A helix that mixes greasy and charged side chains poses a chemical problem for any binder: how to cover the hydrocarbon without stranding a charge away from water. The site here, on coatomer subunit zeta from Ochrophyta, is such a helix together with a shorter helical stretch nearby. Our starting point is a 66-residue minibinder with three helices. Every structure below is a model, and whether an edit strengthens, weakens or preserves binding is computed, not measured.

Target sequence: MTAPLLPLVKCVLILDDDGGRVSTKYYDKDSFGTHSVQTDFEDKLWKKTKNINARSEADVVLLEDCVAVFRSGVDIHVYVVGSADENELILTLVLDALYDSLNALLRGQLDKRTLLDNLALVLLAVDELCDGGKILEVDPSAITNRVLMKGATGGPPPMTELTIQQAIATAKEEFIRRMGN

Starting binder: SAEVMRLFDEAEEVYEQVVEGPSVELYQRAISVLEELYNKLEDEVVKKIIKQVIPAAKYRLREFQN

Residues numbered above 100 belong to the target, and the rest to the binder. Each design is made from, and compared with, the best so far, which we call the reference.

The first design is F8L/L41F/V46I. In helix 1, F8 lies against A171, K172 and F175. L41, in a loop, also meets F175, and V46 in helix 3 touches A171, E174 and F175. Once these edits are in the sequence, predicted affinity is lower. L8 and F41 keep their partners, but I46 loses A171, as does the unedited I50. All three replacements are hydrophobic, which suggests that shape matters around F175, though no single edit can be blamed.

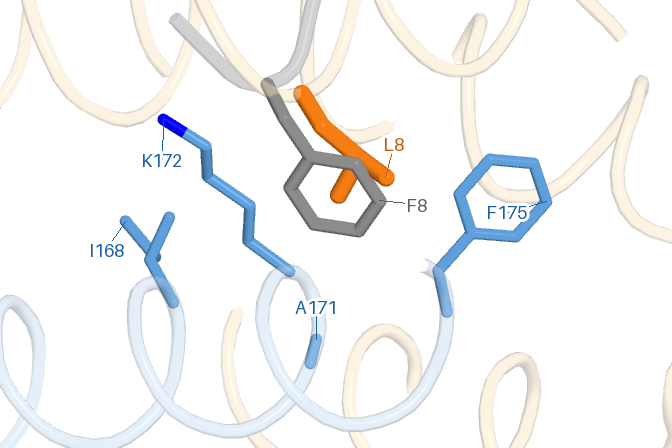
F8L beside I168, A171, K172 and F175, with the old side chain gray, the new one orange and the target's residues blue. In every panel, a dashed line is a polar contact in that particular model; the discussion ignores those that don't recur across predictions.

V46A/I49M/I50R changes three helix 3 residues that share A171, with I49 also reaching L116 and L119. The combination compromises modelled affinity. The binder shifts position, A46 and R50 find no lasting partner, and M49 only grazes A171. Shrinking one side chain and charging another may undermine this greasy patch, but the effects cannot be separated.

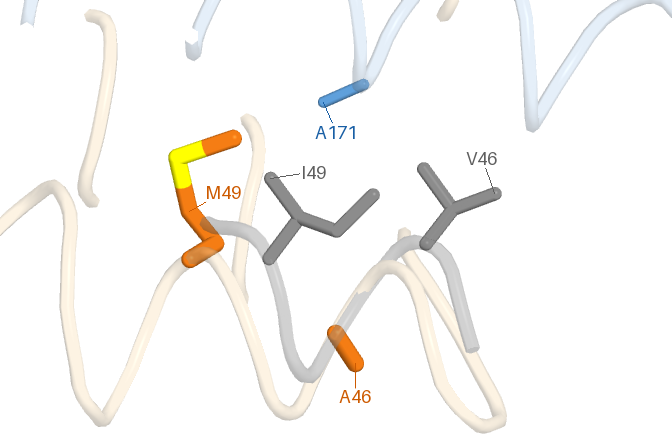
I49M and V46A near A171, with the old binder laid onto the new pose.

E16A trims a helix 1 glutamate that only brushes Q165. There is reason to expect binding that is neither stronger nor weaker. Alanine brushes Q165 too, so the acid probably contributes little. The reference stays.

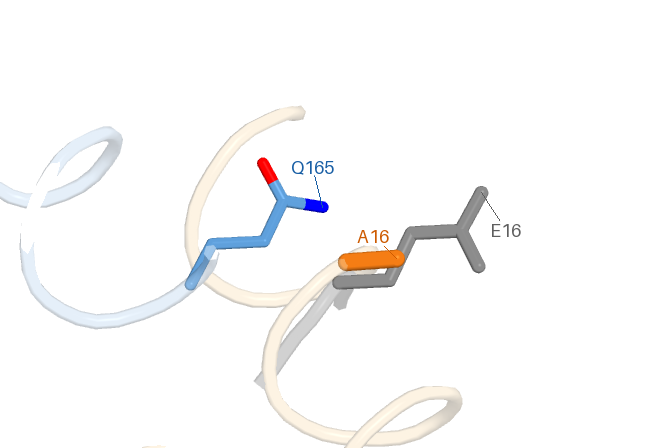
E16A beside Q165.

Y15V/L34H/K48Y touches every helix. Y15 hydrogen-bonds to E161 and lies along I164, Q165 and I168, L34 meets I168, and K48 forms a salt bridge with D117. With these edits, the binder is predicted to bind far less avidly. No reliable pose emerges, so there are no new contacts to read. Valine has neither tyrosine's reach nor its hydroxyl, a plausible cost, but the other edits could matter as much.

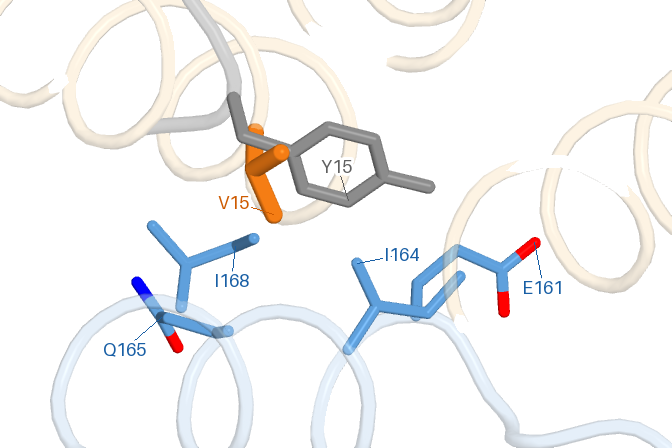
Y15V with E161, I164, Q165 and I168.

Q52K replaces a helix 3 glutamine that hydrogen-bonds to the backbone of D117, L119 and A120. It renders the binder less potent in the prediction. Lysine keeps only the bond to D117. An amide can both donate and accept hydrogen bonds, whereas lysine only donates, which likely makes it a poorer match for this run of backbone.

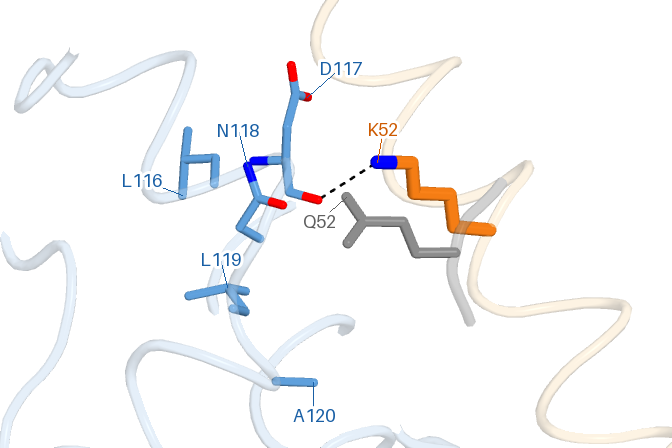
Q52K beside the target stretch from L116 to A120.

Next is A11L/V19P/V45I. In helix 1, A11 skims I168 and V19 rests against E161, L162 and Q165, while V45 in helix 3 meets R113, L116 and R178. The variant's computed affinity seems about the same as the reference's. I45 keeps the same partners and L11 settles against I168, but L34 and V53 lose that residue and P19 makes only faint contact. Gains and losses may cancel, and the edits are not kept.

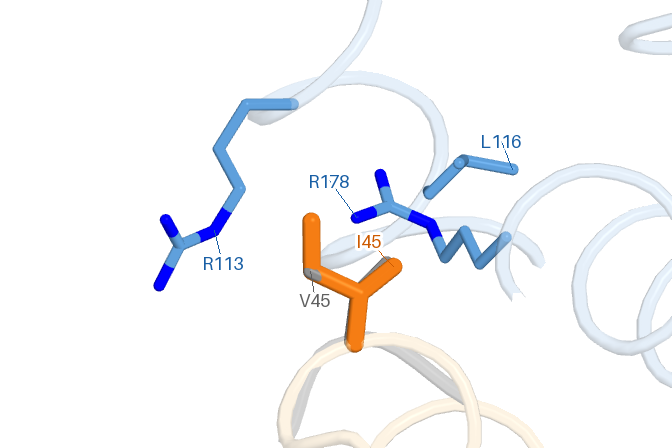
V45I among R113, L116 and R178.

F8R/V45S/Q52R revisits the ring beside F175, the valine near L116 and the glutamine that holds the target's backbone. Once these edits are in, expected affinity is far lower, and the binder has no dependable placement. Two hydrophobic contacts turn polar, and arginine at position 8 could put a positive charge near K172. Either might hurt, as might losing the amide.

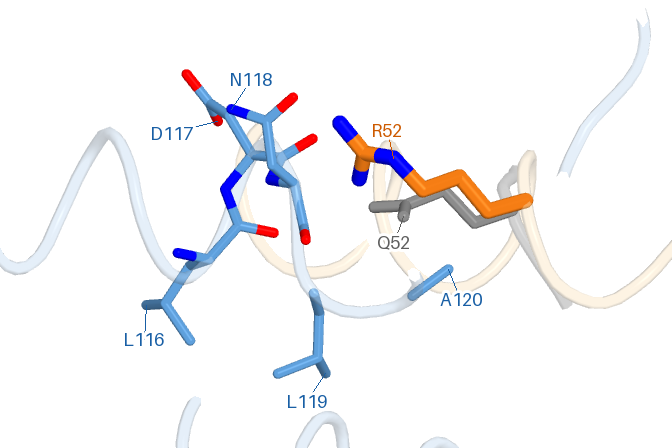
Q52R beside L116 through A120, with the variant laid onto the earlier design's pose.

V4I enlarges a valine that touches F175 from the start of helix 1. The edit spares predicted affinity without improving it. Isoleucine meets the same ring, so its extra carbon apparently adds little, and the reference stands.

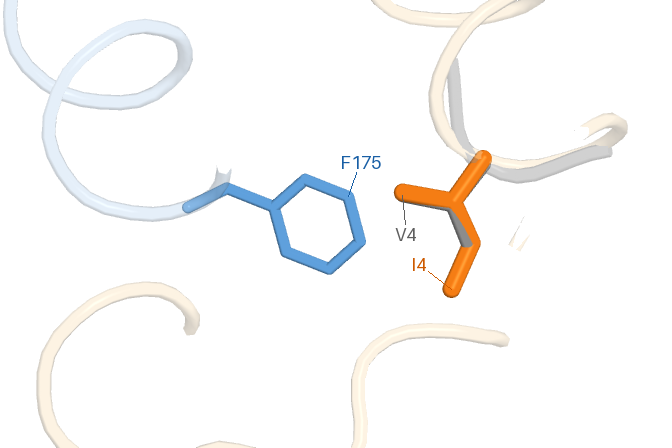
V4I next to F175.

F8Y/E12W/A56V adds bulk in three places: at F8 by A171, K172 and F175, at E12, which forms a salt bridge with K172, and at A56, which sits against M159 and I164 from helix 3. There is reason to expect much weaker binding. The model settles on no trustworthy arrangement. Crowding and the loss of the ion pair are both possible causes.

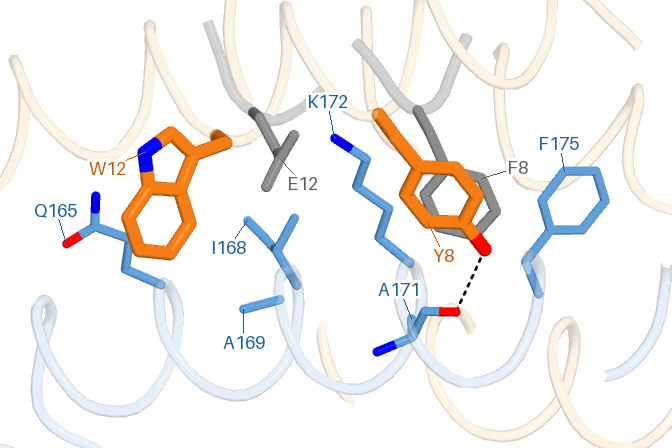
F8Y and E12W along Q165, I168, A169, A171, K172 and F175.

V53E puts an acid in place of a helix 3 valine that contacts I168. With it, the binder may well bind less avidly, according to the prediction. E53 lies against I164 and A167 instead, while V45 loses R113, I49 loses L116 and Q52 loses its bond to L119. These nonpolar neighbours offer a carboxylate no compensation, and accommodating it seems to disturb the rest of the helix.

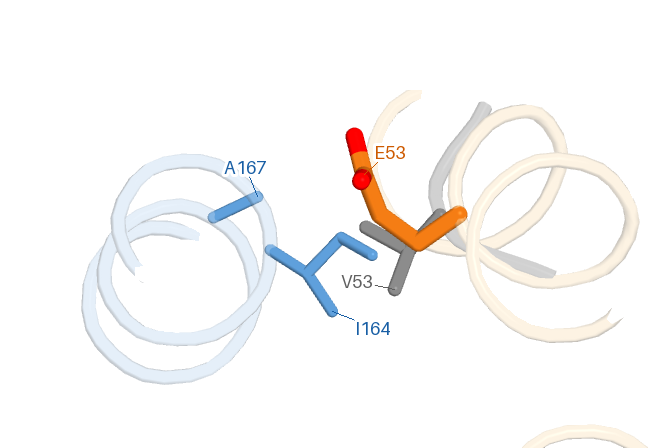
V53E near I164 and A167, with the old binder laid onto the new pose.

In F8Y/D9N/V45A, the tyrosine returns, D9 gives up the charge behind its salt bridge with K172, and V45, between R113, L116 and R178, is shortened. The trio renders the binder less potent in the model. Y8 keeps the ring's contacts and adds a hydrogen bond to the backbone of A171, N9 hydrogen-bonds to K172, and A45 just grazes R178. Tyrosine can evidently be accommodated, but the new bonds do not appear to repay what is lost overall.

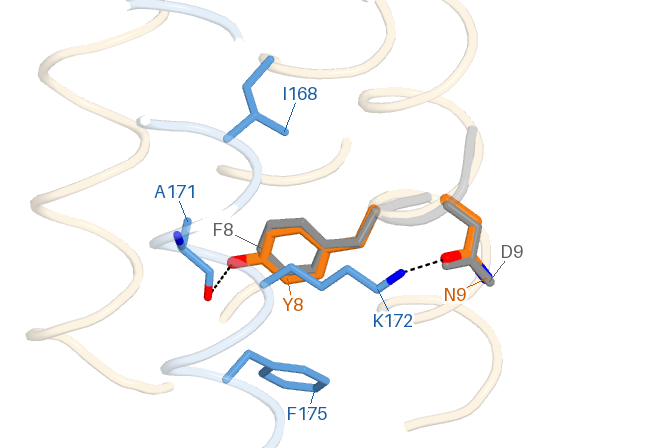
F8Y and D9N with I168, A171, K172 and F175.

I49M now comes alone, replacing the isoleucine that touches L116, L119 and A171. This variant's predicted affinity is higher, and it becomes the reference. Methionine keeps L116 and A171, gives up L119 and reaches T170 and E174. Its longer, unbranched chain probably fits better between the two target segments. The same edit was part of an earlier losing design, so its benefit seems to depend on what sits at positions 46 and 50.

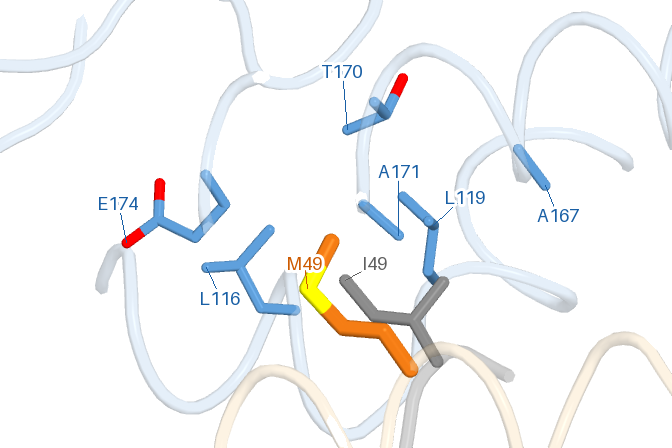
I49M among L116, L119, A167, T170, A171 and E174.

K48H, made with M49 in place, changes a lysine that lies against D117. Once it is in the sequence, computed affinity is far lower. Histidine still touches D117 and even hydrogen-bonds to its backbone, while D43 loses close contact with R178. Removing a positive charge near an aspartate may matter, but the contacts do not explain so large a drop.

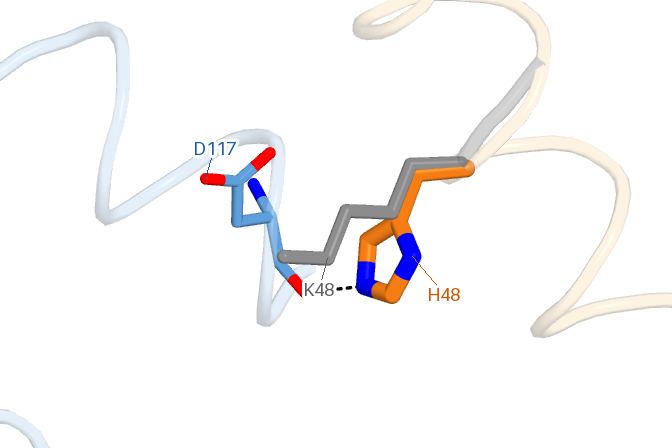
K48H beside D117.

A56E lengthens and charges the alanine facing M159 and I164. The edit severely compromises predicted affinity. E56 keeps both neighbours and hydrogen-bonds to the backbone of M159, yet Q52 loses N118 and its bond to A120, and K48 ends up near the like-charged R113. A large acid likely fits poorly in this mostly nonpolar spot.

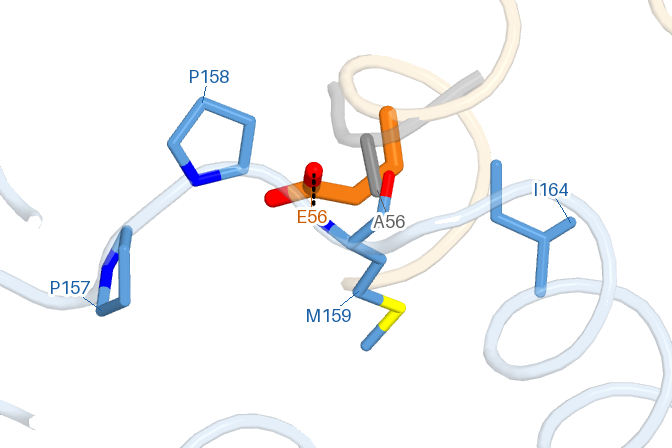
A56E with P157, P158, M159 and I164.

V4P/D9E/P55E alters the valine touching F175, the aspartate paired with K172 and a helix 3 proline that contacts P156. There is reason to expect stronger binding, and all three edits are kept. P4 still meets F175, E9 hardly reaches K172, and E55 has no steady partner. Elsewhere M49 picks up L119 and V53 picks up A167, though V45 loses L116. Proline is usually tolerated in a helix's first turn and disruptive in its middle, so removing P55 may let helix 3 sit better, but no design isolates that edit.

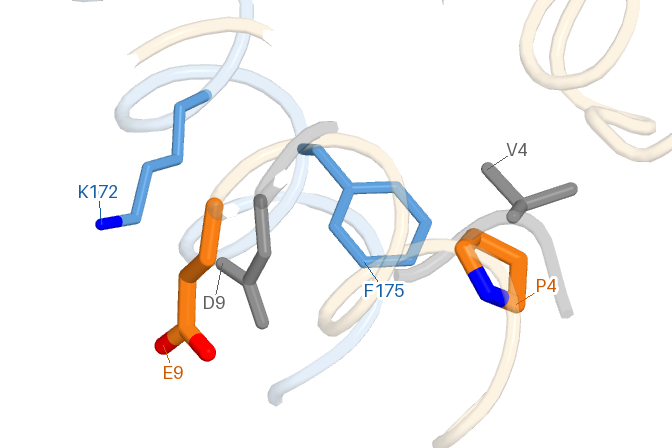
V4P and D9E beside F175 and K172.

The best design overall is therefore V4P/D9E/I49M/P55E, with a confidently modelled interface and predicted binding far better than the starting binder's.

Final binder: SAEPMRLFEEAEEVYEQVVEGPSVELYQRAISVLEELYNKLEDEVVKKMIKQVIEAAKYRLREFQN

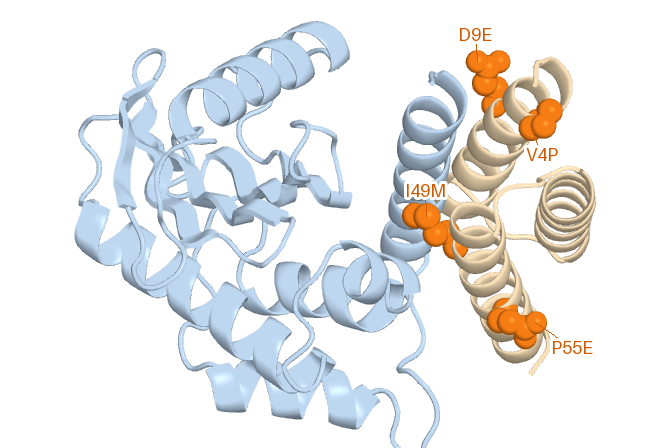
The whole final complex, with the target pale blue, the binder pale orange and the side chains that differ from the start as orange spheres.

For this target, the predictions favor a well-fitted hydrophobic strip along I164, I168, A171 and F175. Single edits give the clearest advice, all in helix 3: a flexible methionine at 49, nonpolar valine at 53, small alanine at 56, glutamine at 52 for the target's backbone, and lysine over histidine at 48. Grouped edits more tentatively favor keeping F8, Y15 and hydrophobic residues at 45, 46 and 50.

Around that strip, the best model pairs E12 with K172, D43 with R178 and R60 with E161, which also takes hydrogen bonds from Y15 and Y27. Positions 4 and 16 appear to leave some freedom. The changes to avoid are acids at 53 or 56 and the loss of the amide at 52, and a new hydrogen bond is not in itself a sign of better predicted binding.